Client: The target is ketosteroid isomerase from Actinomycetes: MQDITIRDWFESWRQLIVDVDYDKARTMFAPDVVGFGTYMRLVRGIDELENEQWRSIWGRIAEFRFDLDSMVTGTSDDKLTGWGLCLWTSTGYAENGTPFERPGRSTVLLTRSDVDQPWQAIHTHLSLVPGTPPRTFGPPPAG
The starting minibinder is: GESFFEEFFRAYFDFFGLDEDDSFSALSGDPSFREALAALTAYDDYRYQYGDDISFSEFLERYRR

Folding the sequences together gives this model.
């Protein structure tokens, strides 16, 4: 019996963010996932989440990581619905290339079809800590 | 003891720095789980843009129809 925890889901997602691997990341989400960024910018469905949120951020940051000691999780009695809250941080880049710390908070809701199946996210909210610049332009070109 | 969703909201309020009594009181009108979560998300976005000048209950009163 495989027992993939919510913590394992977060670590897998972290790795895919770092690798900028949108195709693999999609497999961790329900097709009808609902997502929010720092603004009240609702995205509905995995295509919008990838195109409107992930692709605007993942290639323009560095060193994304969760603070796993901050993680709080819970599951329903039947263990088929769950949630995770976790702090994260990364390196963002101003338009002129100056790096800045880009910390935030994540809220994730998850479901699975059975206890031996992988979790899939049905809701995500990644919000920046107040005072963090909202845009990141990516590391400056080499040279 | 407490229900799955009460556990989530208590953790959320602590994690996001919301006053627990104010926030449960604000949600006592029995919104669906999705409506409550959307409201909390909207409040977090408000605080990111405008700071901590109003509570969650005051935010909902101002912006709920």
């Amino acid at each position: 019996m495989q027992d993939i925890t919510i913590r394992d889901w977060f670590e897998s997602w972290r790795q895919l963010i770092v690798d900028v691997d949108y195709d693999k990341a999609r497999t961790m989400f329900a097709p009808d996932v609902v997502g929010f960024g720092t603004y009240m910018r609702l995205v509905r469905g995995i295509d919008e989440l990838e195109n409107e949120q992930w692709r605007s951020i993942w290639g323009r940051i560095a060193e994304f990581r969760f603070d796993l000691d901050s993680m709080v999780t819970g599951t329903s009695d039947d263990k088929l619905t769950g949630w995770g809250l976790c702090l994260w941080t990364s390196t963002g880049y101003a338009e002129n290339g100056t790096p800045f710390e880009r910390p935030g908070r994540s809220t994730v809701l998850l479901t699975r079809s059975d206890v031996d199946q992988p979790w899939q996210a049905i809701h995500t909210h990644l919000s920046l800590v107040p005072g963090t610049p909202p845009r990141t332009f990516g590391p400056p070109p080499a040279g | 003891g407490e229900s799955f969703f009460e556990e989530f909201f208590r953790a959320y309020f602590d994690f996001f720095g919301l006053d627990e009594d104010d926030s449960f009181s604000a949600l006592s009108g029995d919104p669906s789980f999705r409506e409550a979560l959307a409201a909390l998300t909207a409040y977090d976005d408000y605080r990111y843009q405008y700071g901590d000048d109003i509570s969650f209950s005051e935010f909902l009163e101002r912006y709920r129809r």

Consultant: All structures and outcomes here are computed predictions, untested by experiment.

Client: Binder Tyr12 touches target Leu85, while binder Asp45 meets target Met40 and hydrogen-bonds to the target's Tyr39 backbone. Could Y12M/D45M weaken the interaction?

Consultant: Yes, it is predicted to weaken it greatly. No reliable pose emerges, and neither mutation can be singled out. The starting design stays.

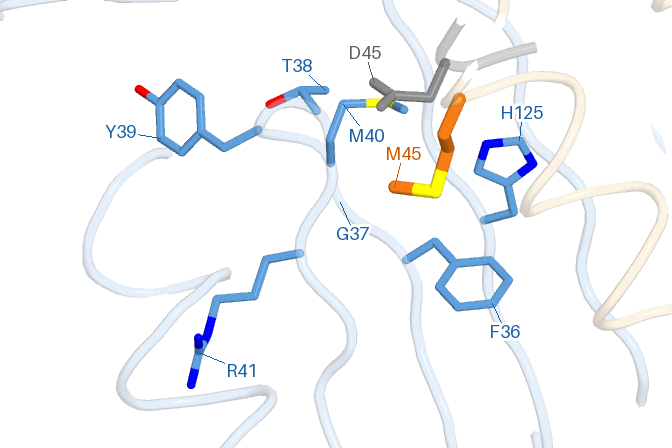
D45M, old side chain gray and new orange, with target residues including Tyr39 and Met40 in blue. Dashes in these pictures mark polar contacts in a single prediction; a bond that most other predictions lack is treated as absent in the text.

Client: Binder Leu37 rests against target His123, and binder Asp45 against target Tyr39 and Met40. Does L37Q/D45F improve or worsen binding?

Consultant: It sharply worsens predicted binding, so both are dropped. The binder's placement becomes uncertain, leaving no contacts to explain why.

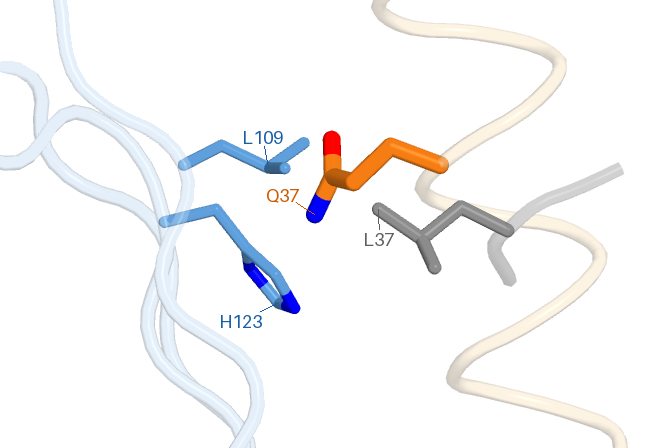
L37Q with target Leu109 and His123.

Client: Binder Phe33 touches target Leu109. How does F33W/D45R, which also removes the aspartate bonded to target Tyr39, affect the thermodynamic favourability of binding?

Consultant: Predicted favourability goes up, and both mutations carry forward. Binder Trp33 keeps target Leu109 and adds Ile122, while binder Tyr12 gains target Thr107. Binder Arg45 lies against target Arg41 despite their like charges. The larger ring may fill the surface better, but neither mutation is tested alone.

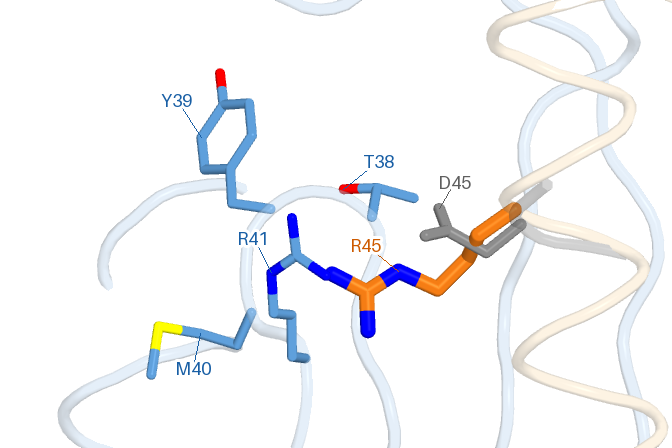
D45R with target Tyr39, Met40 and Arg41.

Client: Binder Phe5 grazes target Leu109, and binder Phe8 sits against target Trp83, Thr107 and Leu109. Does F5L/F8Y undermine the best design so far?

Consultant: Yes, severely in the prediction, so it is discarded. Binder Leu5 has no lasting contact, and Tyr8 trades target Thr107 for Leu85. A hydroxyl may suit this greasy patch poorly, though F5L could contribute.

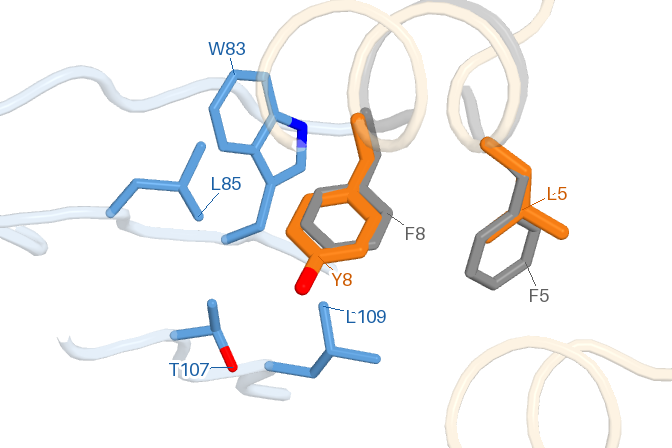
F5L/F8Y with target Trp83, Leu85, Thr107 and Leu109.

Client: Binder Tyr48 lies along target Leu128, Val129 and Pro130, hydrogen-bonding to the Thr132 backbone. Could Y48Q weaken the interaction?

Consultant: Yes, weaker binding is expected, so tyrosine stays. Glutamine bonds to the target's Leu128 backbone and touches Pro130, but probably covers this loop less well than a ring.

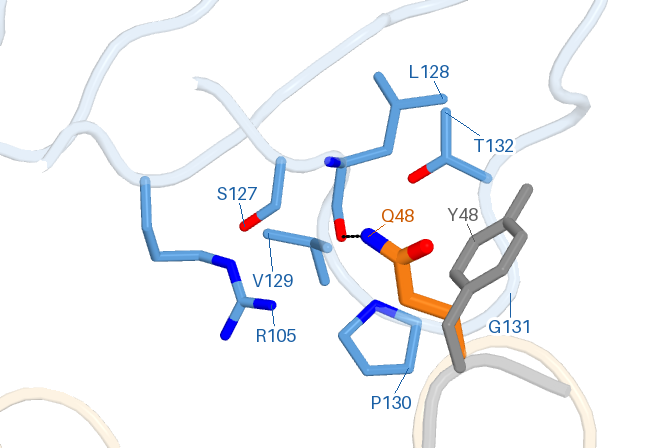
Y48Q with target Leu128, Pro130 and Thr132.

Client: Can you tell me whether Y48D, replacing that same loop-contacting tyrosine, improves or worsens binding?

Consultant: It worsens modelled binding greatly and is rejected. There is no dependable pose; short, charged aspartate is probably a poor match for the nonpolar loop residues.

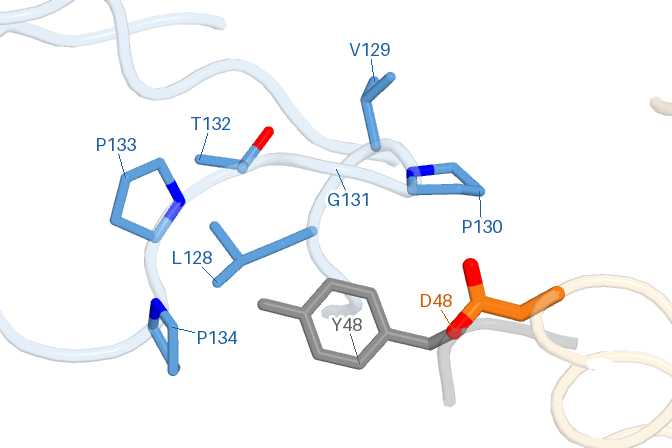
Y48D with target Leu128, Val129 and Pro130.

Client: Binder Phe16 leans on target Arg105. How is the favourability of binding affected by F16Y?

Consultant: It is predicted to rise, and F16Y joins F33W/D45R in the best design so far. The ring still meets target Arg105, and its new hydroxyl hydrogen-bonds to target Thr107. Adding a bond without sacrificing packing likely explains the gain.

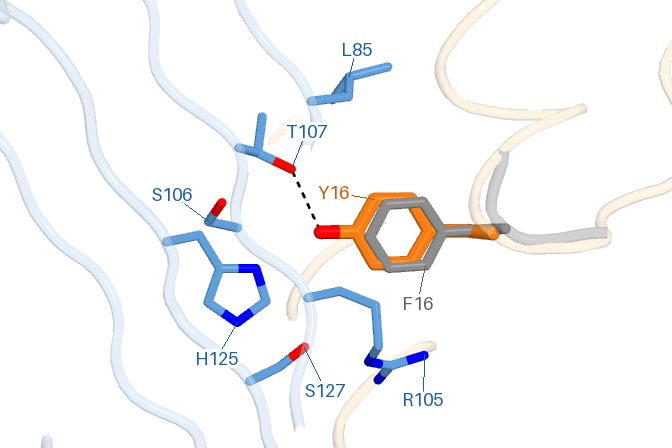
F16Y with target Arg105 and Thr107.

Client: Does F8I, replacing the ring against target Trp83, Thr107 and Leu109, undermine what that design does well?

Consultant: Yes, the computed loss is large, so phenylalanine remains. Isoleucine misses target Thr107, and binder Trp33 loses a contact with target His123. A smaller, branched side chain apparently cannot stand in for the flat ring.

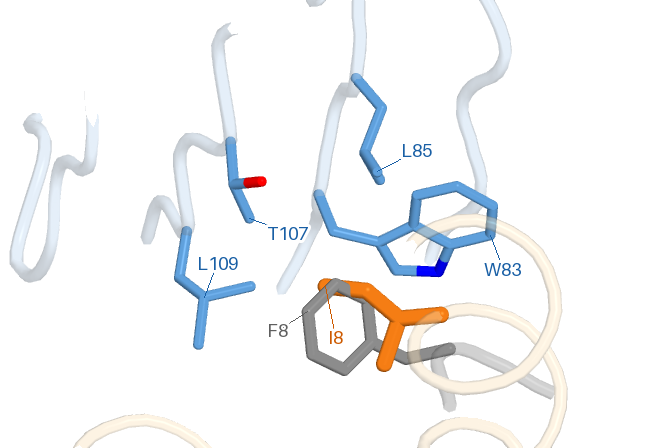
F8I with target Trp83, Thr107 and Leu109.

Client: Binder Phe4 nestles among target Thr75, Ser76, Thr81, Gly82 and Trp83, while binder Tyr48 holds the target's Pro130 loop. Could F4N/Y48M weaken the interaction?

Consultant: Yes, it should be far weaker by prediction, and neither is kept. Asparagine touches target Ser76, Asp77 and Trp83, and methionine only Leu128. Binder Arg45 gains a hydrogen bond to the target's Gly37 backbone. Lost aromatic packing at either site could be responsible.

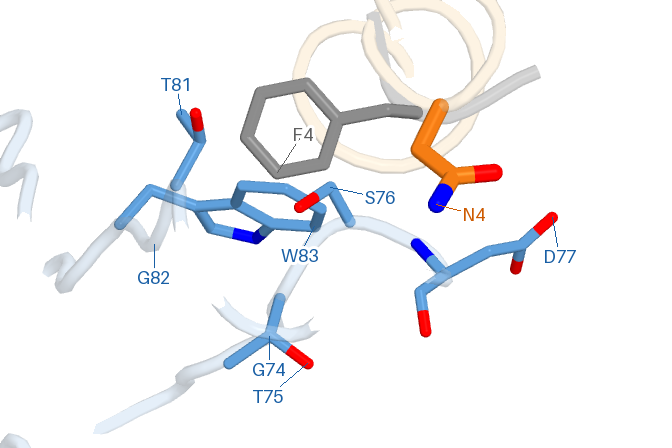
F4N with target Ser76, Asp77 and Trp83.

Client: Binder Asp44 forms a salt bridge with target Arg105, touches His125 and hydrogen-bonds to Ser127. Does D44A improve or worsen binding?

Consultant: Predicted binding is much worse, so aspartate stays. No trustworthy pose remains. Alanine can make neither polar interaction, suggesting that they help anchor the binder.

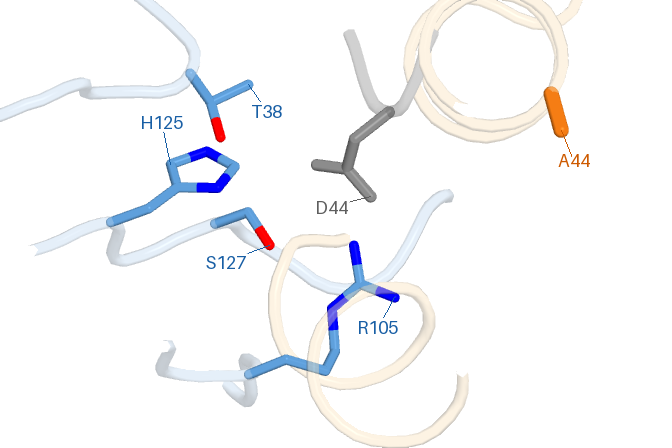
D44A overlaid on the earlier design's pose, with target Arg105, His125 and Ser127.

Client: With binder Phe4 in the target's Thr75 and Trp83 patch and binder Tyr48 bonded to target Thr132, how does F4L/Y48F affect favourability?

Consultant: Computed favourability falls steeply, and the pair is dropped. Leucine retains only target Thr75 and Trp83. Phenylalanine meets target Leu128, Pro130 and Pro134 without the hydrogen bond, and binder Trp33 loses target His123. Either the missing ring or the missing hydroxyl may matter.

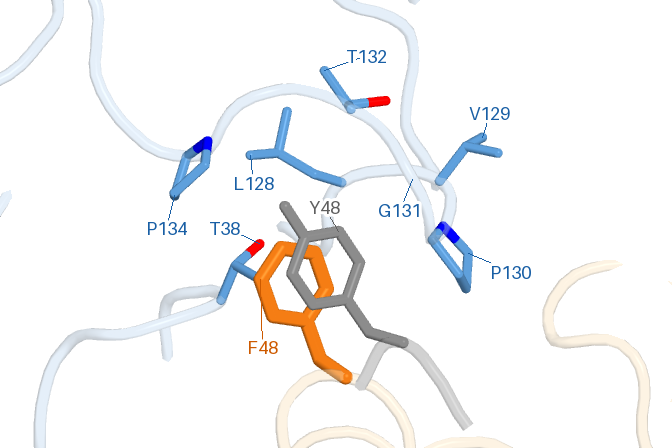
Y48F with target Leu128, Pro130, Thr132 and Pro134.

Client: Binder Ala38 brushes target Phe36, and binder Asp44 engages target Arg105, His125 and Ser127. Does A38V/D44L undermine the best design so far?

Consultant: Yes, it is predicted to do so badly, and is set aside. The binder shifts: its Val38 has no stable partner, Leu44 meets target Leu109, and binder Trp33 leaves target Leu109 and Ile122 for His125. Losing the charged anchor plausibly contributes, as with D44A.

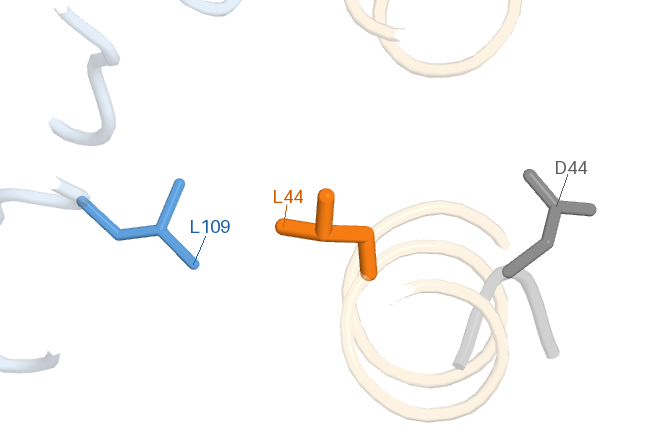
D44L with target Leu109, the old binder overlaid on the new pose.

Client: Binder Phe15 covers target Leu85, Cys86, Leu87 and Arg105. Could F15L weaken the interaction?

Consultant: Yes, the modelled interaction weakens, so phenylalanine is retained. Leucine loses target Arg105, perhaps through shorter reach. Binder Phe8 and Tyr12 pick up target Leu85, but binder Trp33 loses target His123.

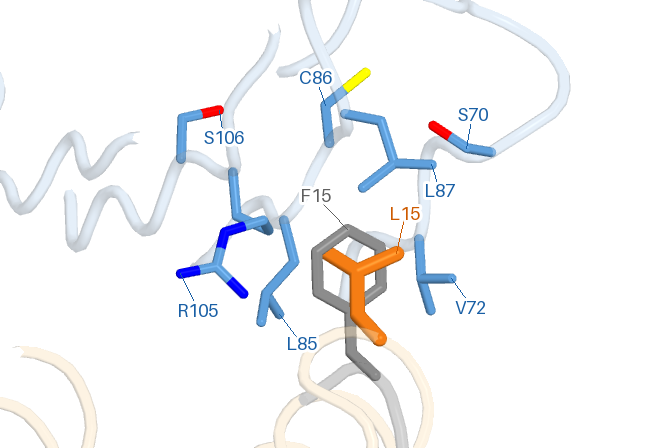
F15L with target Leu85, Cys86, Leu87 and Arg105.

Client: F15L/Y16F changes that same ring and the tyrosine contacting target Arg105 and Thr107. Does this trial improve or worsen binding?

Consultant: It worsens expected binding, and neither carries forward. Leucine now touches target Leu85, Leu87 and Arg105; phenylalanine meets target Arg105 and Ser127 but cannot bond to Thr107. The single-mutation trials suggest each may cost something.

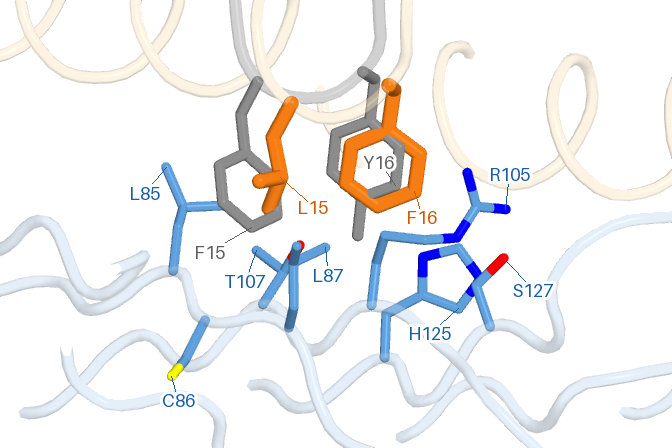
F15L/Y16F with target Leu85, Arg105, Thr107 and Ser127.

Client: Binder Phe15 sits on the target's Leu85 strand, and binder Ala38 skims target Phe36. What does F15W/A38K do to favourability?

Consultant: It goes far down in the prediction, so both are rejected. Tryptophan reaches target Ser70 and Val72 but leaves Arg105, while lysine approaches target Arg44. Excess bulk or charge repulsion could be the cause.

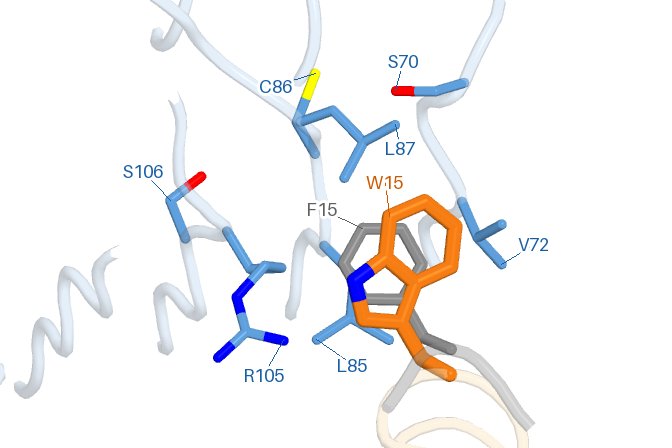
F15W with target Ser70, Val72, Leu85 and Arg105.

Client: Binder Phe8 contacts target Trp83, Thr107 and Leu109, and binder Leu37 contacts target Leu109 and His123. Does F8H/L37A undermine the best design so far?

Consultant: Yes, predicted binding suffers greatly. No convincing pose emerges; a more polar ring and a shortened side chain may each erode hydrophobic packing.

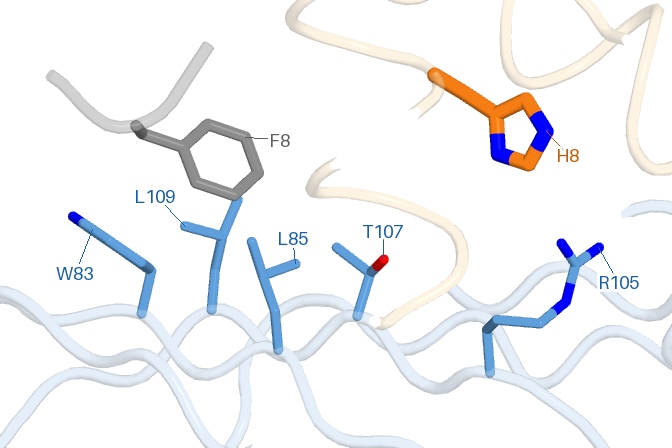
F8H overlaid on the earlier design's pose, with target Trp83, Thr107 and Leu109.

Client: Which design is best overall?

Consultant: F16Y/F33W/D45R, with a confidently modelled interface and better predicted binding than the start: GESFFEEFFRAYFDFYGLDEDDSFSALSGDPSWREALAALTAYDRYRYQYGDDISFSEFLERYRR

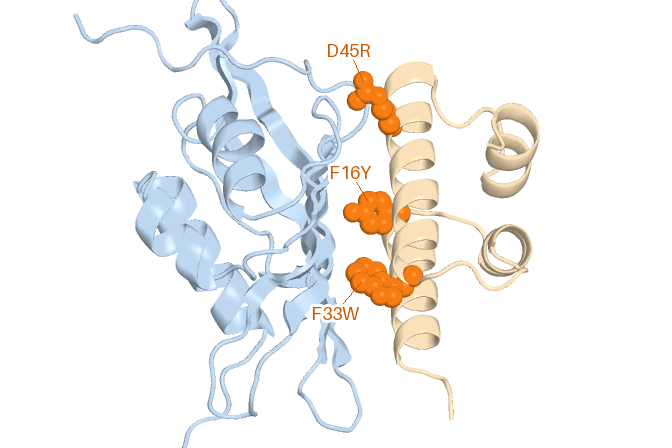
The whole complex, target pale blue and binder pale orange, with the F16Y/F33W/D45R side chains as orange spheres.

Client: What does this target want from a binder?

Consultant: The predictions favor aromatic rings against the target's strands. On the binder's first helix, that means Phe8, Phe15, probably Phe4, and Tyr16 with its bond to target Thr107. On its third helix, they favor Asp44 facing target Arg105 and Ser127, and binder Tyr48 along the target's Pro130 loop. Hydrophobic Trp33 and Leu37 on the binder also appear suitable, though those positions, like 4 and 45, change only in paired mutations.

They disfavor swapping binder Phe8 or Phe15 for aliphatic residues, replacing Tyr48 with smaller polar ones, and removing the carboxylate at 44. Larger rings at 8 and 15 also deserve caution.